Engineer: What is the target?

Analyst: A YokE-like PH domain-containing protein from a Poribacteria bacterium, possibly just one domain of it. The site takes in a strand, the helix after it and a nearby loop. All structures and binding outcomes here are computational estimates, and none has been measured.

Engineer: The target sequence is: MAEFEYFPEHIRKTVLEHITPDEKIEMCFIAGSSISFSKDFVIITSKRVMVVDERTMGYLGKLYVNIKENVLIEDIESIKIYKSPINRLFRQASIGLKVDRYEYLINNGSAGEINKAVKLINEIRQKLVKN

The starting design, a 79-residue minibinder, is: DEEIIRNFFKDYPSFQYEVEKLQEKYPIQTIIDVDKEDDEDNYTEESAETDRKFKREFLPILREFLRKLRYYIYLLRNQ

Modelled complex:
């Protein structure tokens, strides 16, 4: 499990710009495919799940921060864990977060981090739900 | 020497594409539905056979990639 302070500065700035001042960062970790050499920075706050990566523009080669997902936890209708054959081989899994007609994905995190993330998201969601 | 460097870069992108093709060939995933509190995924004998087939086809691809990387490193040391 990574500490948010160890994320690159440009990632941290982007995340902080998109959350409210009363939002607390509860967990973060790095996911994404090692075979494509991609890194997805996953941040779970008291209100949302963000997935952020670094991108280069094709021929320009410029580096910029991309927000792949920004999902309010209160909007999550269901949570699923997916394991493909390559996931099983590398002890990884993915999370699907269903919101309305869409499913937002956190792909290829370590099984341990995925399990912790799912438990945390579900705990926060239950606190936010009006029962 | 220059040709060797060029050849390595040519081979490196092919690993990613080979693995992506293999994943498309075996797209079936097992699923755990967190909201149903089901602690067992839908893993079956078909899933196990799929995992074995995937591994059998994946390992040669990985072996070839590692062989090429090792050869590239050898060339760098003996420049």
């Amino acid at each position: 499990m990574a500490e948010f302070e160890y994320f690159p500065e440009h990632i941290r700035k982007t995340v902080l710009e998109h959350i409210t001042p009363d939002e607390k960062i509860e967990m973060c970790f790095i996911a994404g495919s090692s075979i494509s050499f991609s890194k997805d920075f996953v941040i779970i706050t008291s209100k949302r799940v963000m997935v952020v990566d670094e991108r280069t523009m094709g021929y320009l080669g410029k580096l910029y921060v991309n927000i792949k997902e920004n999902v309010l936890i209160e909007d999550i209708e269901s949570i699923k864990i997916y394991k493909s054959p390559i996931n099983r081989l590398f002890r990884q899994a993915s999370i699907g977060l269903k919101v309305d007609r869409y499913e937002y994905l956190i792909n290829n995190g370590s099984a341990g981090e995925i399990n912790k993330a799912v438990k945390l998201i579900n705990e926060i969601r239950q606190k936010l739900v009006k029962n | 020497d220059e040709e060797i460097i060029r050849n390595f870069f040519k081979d490196y992108p092919s690993f990613q594409y080979e693995v992506e093709k293999l994943q498309e060939k075996y797209p079936i995933q097992t699923i755990i539905d967190v909201d149903k509190e089901d602690d067992e995924d839908n893993y079956t004998e078909e899933s196990a056979e799929t995992d074995r087939k995937f591994k059998r086809e994946f390992l040669p691809i990985l072996r070839e990639f590692l062989r090429k990387l090792r050869y590239y490193i050898y060339l760098l040391r003996n420049q």

How do they meet?

Analyst: The binder's strand pairs with target I79 to K83. Its first helix touches target I35, S36 and F37, and its second covers target P85, I86, L89 and F90. Binder D35 forms a salt bridge with target R125, and binder D41 and D51 with target R88.

Engineer: Is I61→L in the binder a neutral change for binding?

Analyst: Yes, it is predicted to be neutral. Neither side chain keeps a steady target contact from this spot in the second helix. The starting design stays.

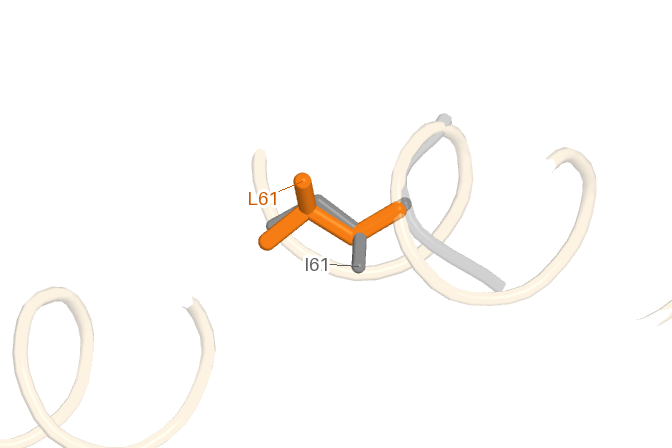
I61→L, with no target residue near enough to draw; in all close-ups the old side chain is gray, the new one orange and any target residues blue. The close-ups each come from a single predicted structure, whose polar contacts are dashed; the text follows the consensus of the predictions, so the two can differ.

Engineer: Is Y26→K expected to enhance or reduce affinity?

Analyst: It is expected to reduce it sharply. This loop tyrosine only grazes target P85, but lysine holds no steady contact at all, and binder K55 loses target L89. The ring may support the loop's shape, since so light a contact hardly explains the drop.

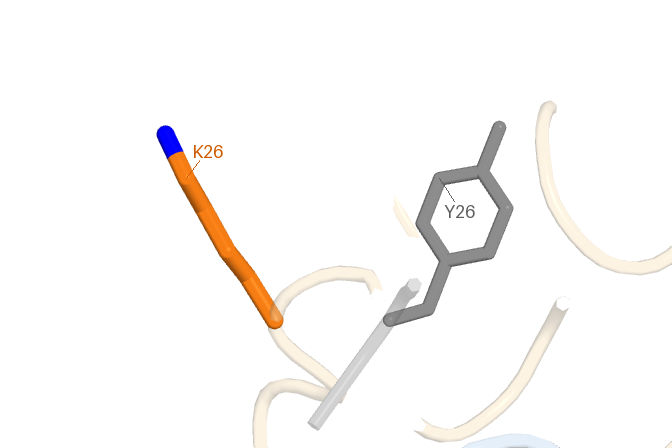
Y26→K, with no target residue close enough to show.

Engineer: Suppose someone swaps in Q29→E. Is that an upgrade?

Analyst: More of a wash, by prediction. Glutamine in the binder's strand rests on target Y82, K83 and S84, whereas glutamate only brushes Y82, K83 and R88. Binder D41 loses its salt bridge while binder I32 gains packing on target I81, so the changes may offset each other.

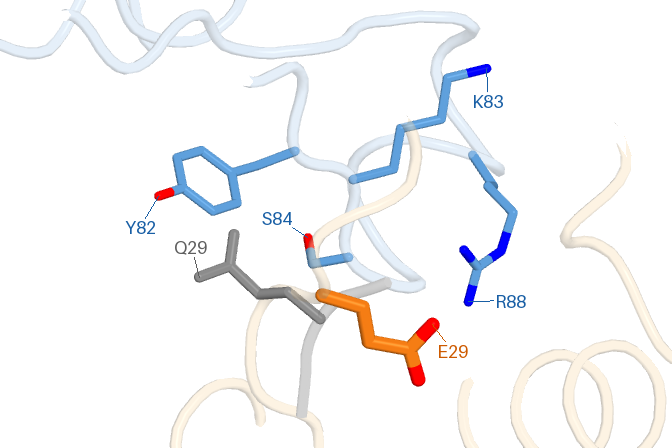
Q29→E beside target Y82, K83, S84 and R88.

Engineer: Does D51→I leave binding unchanged?

Analyst: No, it is predicted to be highly detrimental. Aspartate in the second helix pairs with the positive charge of target R88, which isoleucine cannot do. The variant has no reliable modelled pose, so blaming the lost salt bridge is an inference.

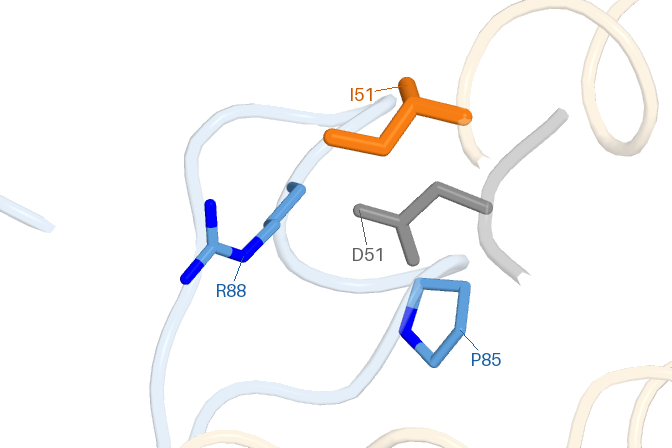
D51→I near target P85 and R88.

Engineer: Which way does I28→G + Q29→V + T30→Y move affinity?

Analyst: It is expected to fall. G28 gains a backbone hydrogen bond to target R88, and V29 keeps Y82 and S84 but loses K83. Y30 retains backbone pairing with target K83 but lacks threonine's other hydrogen bonds to K83 and R88. Binder D41's salt bridge also goes. No single mutation can take the blame.

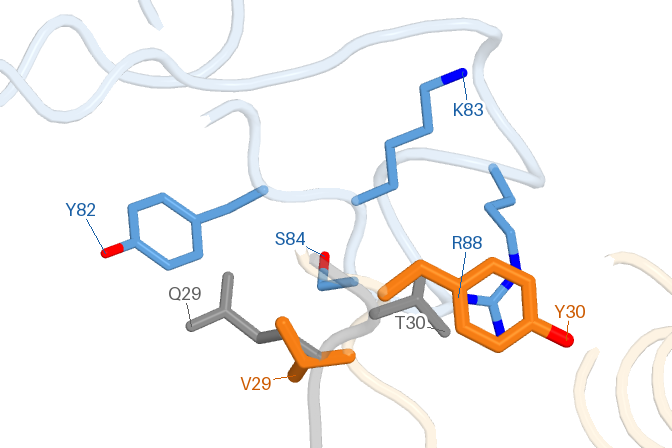
Q29→V and T30→Y with target Y82, K83, S84 and R88.

Engineer: Would I28→M be an upgrade?

Analyst: Yes, a predicted upgrade, and it becomes the best design so far. Isoleucine in this loop skims target S84 and P85, while methionine settles against Y82, S84 and L105, probably helped by its longer, flexible chain. The strand pairing shifts too: binder Q29 replaces T30 opposite target K83. Binder Y26 now rests on target P85.

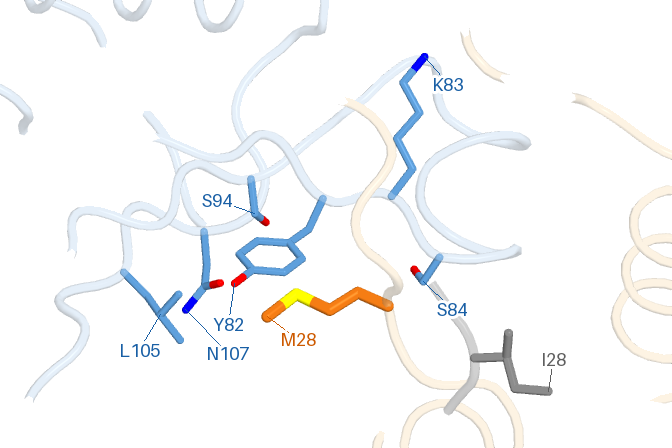
I28→M, with the old binder laid onto the new pose, among target Y82, K83, S84, S94, L105 and N107.

Engineer: On that design, is Y26→V neutral?

Analyst: No, the predicted loss is large. Valine scarcely reaches target P85, and binder M28 loses its hold on target Y82, S84 and L105. Together with the lysine result, this suggests the aromatic ring helps position the loop.

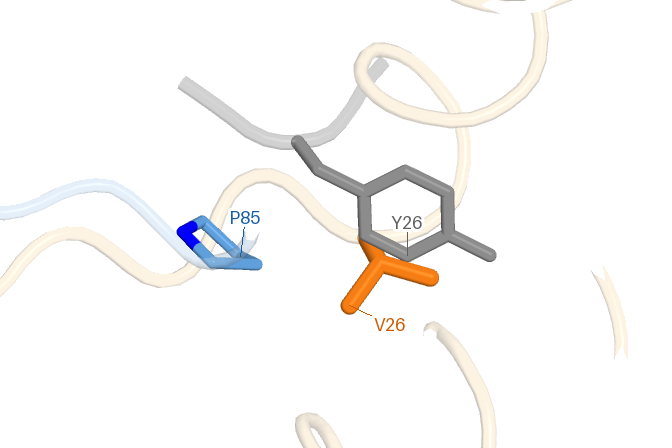
Y26→V next to target P85.

Engineer: Should I31→R raise or lower affinity?

Analyst: It is expected to lower it. Isoleucine lies against target I81 and K83, with a backbone hydrogen bond to I81. Arginine loses that bond and sits on K80 and Y82 instead. A long cation probably suits this lysine-bearing target strand poorly.

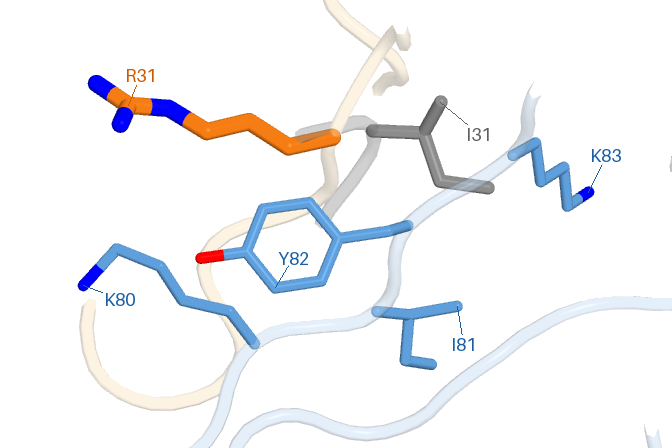
I31→R along target K80, I81, Y82 and K83.

Engineer: Suppose we take D35→E + Y43→H + D51→Q. An upgrade?

Analyst: No, a predicted downgrade. In the binder's loop, E35 keeps the links to target I79 and R125 and adds S78, but H43 loses tyrosine's packing on R88. Q51 hydrogen-bonds to the backbone of target P85 and touches R88 without a salt bridge. A weaker grip on R88 is a plausible cause, though the mutations cannot be separated.

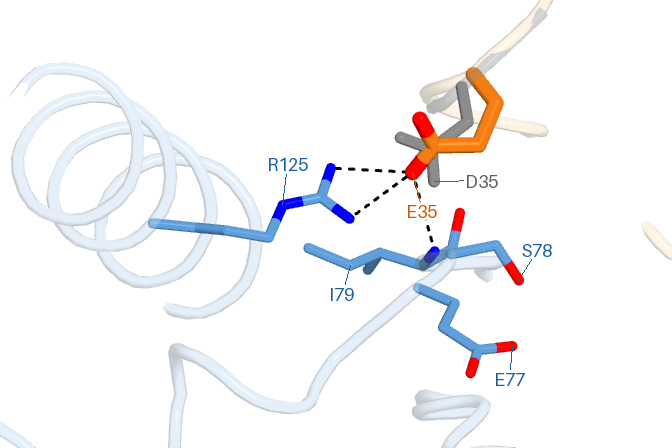
D35→E with target E77, S78, I79 and R125.

Engineer: Is V34→F a neutral change?

Analyst: No, it is predicted to be detrimental. Just past the binder's strand, valine fits against target I79 and N122. Phenylalanine keeps the backbone bond to I79 but lies on I81 and V118, while binder V31's position, still isoleucine here, loses packing on I81 and M28 loses target L105. The ring may crowd the paired strands.

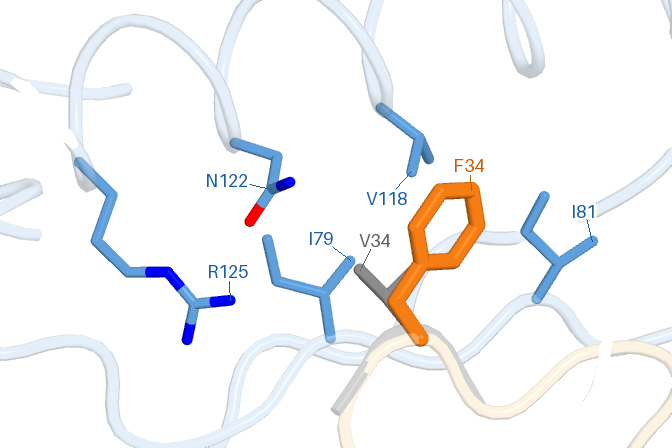
V34→F among target I79, I81, V118, N122 and R125.

Engineer: Is F9→M + T30→P + I31→V enhancing or reducing?

Analyst: Expected to be enhancing, so this is now the best design so far. M9 in the first helix touches target F37, as phenylalanine does. P30 keeps target Y82 and lets go of K80. V31 retains isoleucine's contacts and adds Y82. Valine favors strands and proline may stiffen this stretch, but the credit belongs to the set.

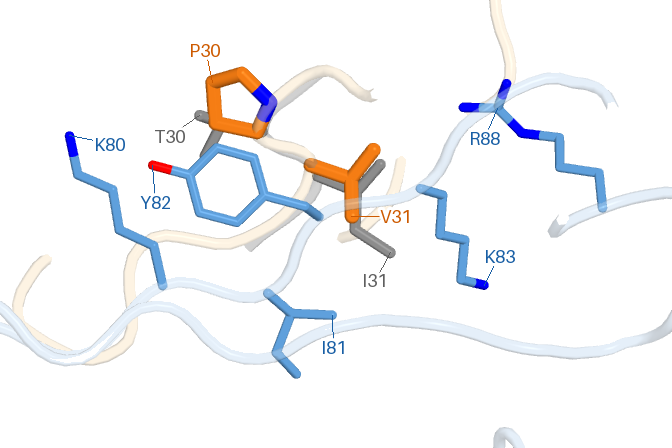
T30→P and I31→V with target K80, I81, Y82, K83 and R88.

Engineer: Would M28→L + P30→S + Y72→F improve on that?

Analyst: No, it is a modelled downgrade. L28 gives up target Y82, S84 and L105 and merely grazes P85. S30 trades Y82 for hydrogen bonds to target K83 and R88, recalling the starting arrangement. Position 72 makes no steady contact either way. Losing methionine's packing may matter, but this variant does not isolate it.

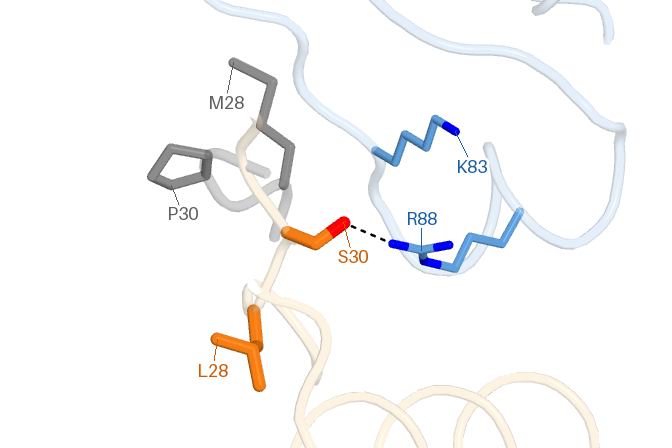
M28→L and P30→S, with the old binder laid onto the new pose, near target K83 and R88.

Engineer: Is P13→R neutral for binding?

Analyst: No, it is predicted to be beneficial and becomes the best design so far. Neither residue steadily touches the target, but neighboring Y12 gains packing on target F37 and a hydrogen bond to the backbone of I35. Removing proline may let the first helix settle differently.

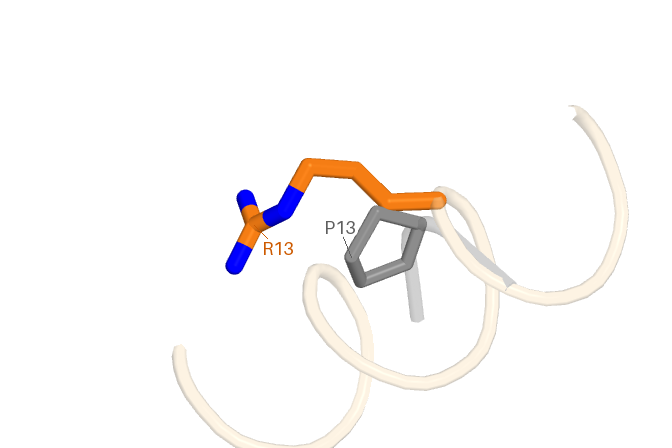
P13→R, with no target residue near enough to appear.

Engineer: Does S47→M enhance or reduce affinity?

Analyst: It is expected to do neither. Both side chains only brush target R88 from the second helix, and binder D51's added packing on R88 brings no clear benefit.

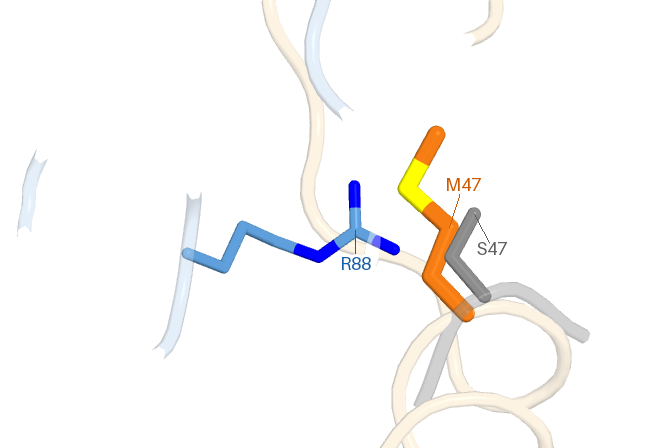
S47→M beside target R88.

Engineer: And would I32→V be an upgrade?

Analyst: It is predicted to be a wash. Both branched residues lie against target I81 and keep the backbone bond to it, so the extra carbon seems dispensable.

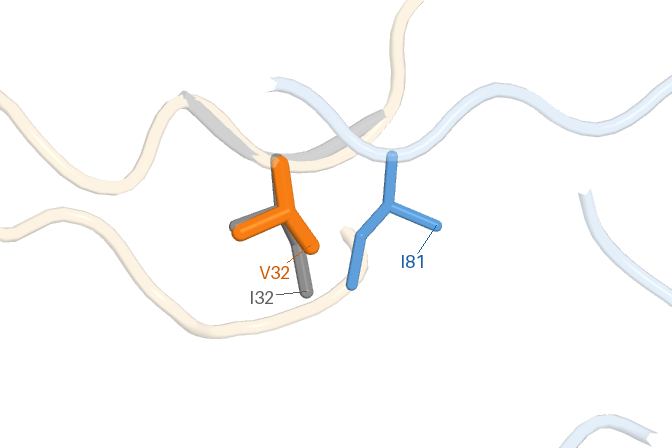
I32→V against target I81.

Engineer: Is T50→A neutral?

Analyst: Yes, as modelled. Threonine and alanine alike just skim target P85 from the second helix, leaving little to gain or lose.

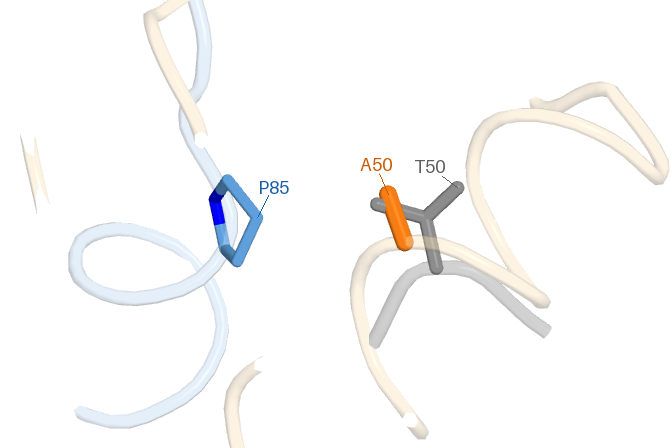
T50→A near target P85.

Engineer: Which design is best overall?

Analyst: The one carrying F9→M + P13→R + I28→M + T30→P + I31→V. It is predicted to bind far better than the start, with a confidently modelled interface. Its sequence is: DEEIIRNFMKDYRSFQYEVEKLQEKYPMQPVIDVDKEDDEDNYTEESAETDRKFKREFLPILREFLRKLRYYIYLLRNQ

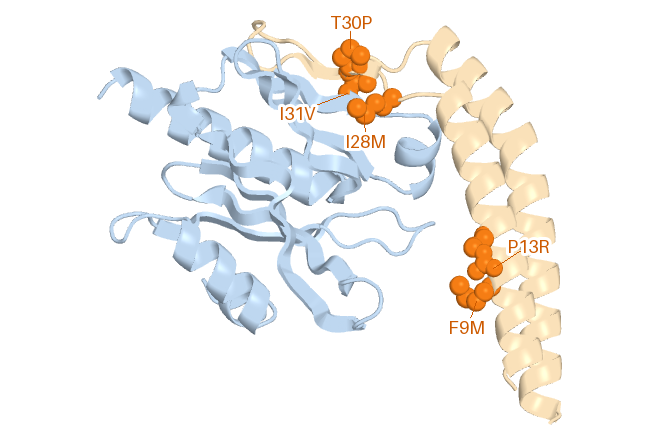
The final complex, with the target pale blue, the binder pale orange and side chains that differ from the start as orange spheres.

Engineer: What does this target want from a binder?

Analyst: The predictions favor a strand paired with target I79 to K83, with compact, branched hydrophobic residues at binder 31, 32 and 34. They favor methionine at binder 28 reaching target Y82 and L105, and tyrosine at 26 over target P85. Acidic residues at binder 51 and 35 meet target R88 and R125, with binder Y43 also against R88.

Binder F54 and F58 cover the hydrophobic target helix, and Y12, F15 and V19 cover target I35 and F37, though these positions go untested. Arginine is favored over proline at binder 13. The predictions argue against replacing Y26 with lysine or valine, removing the charge at 51, or putting arginine at 31 or phenylalanine at 34.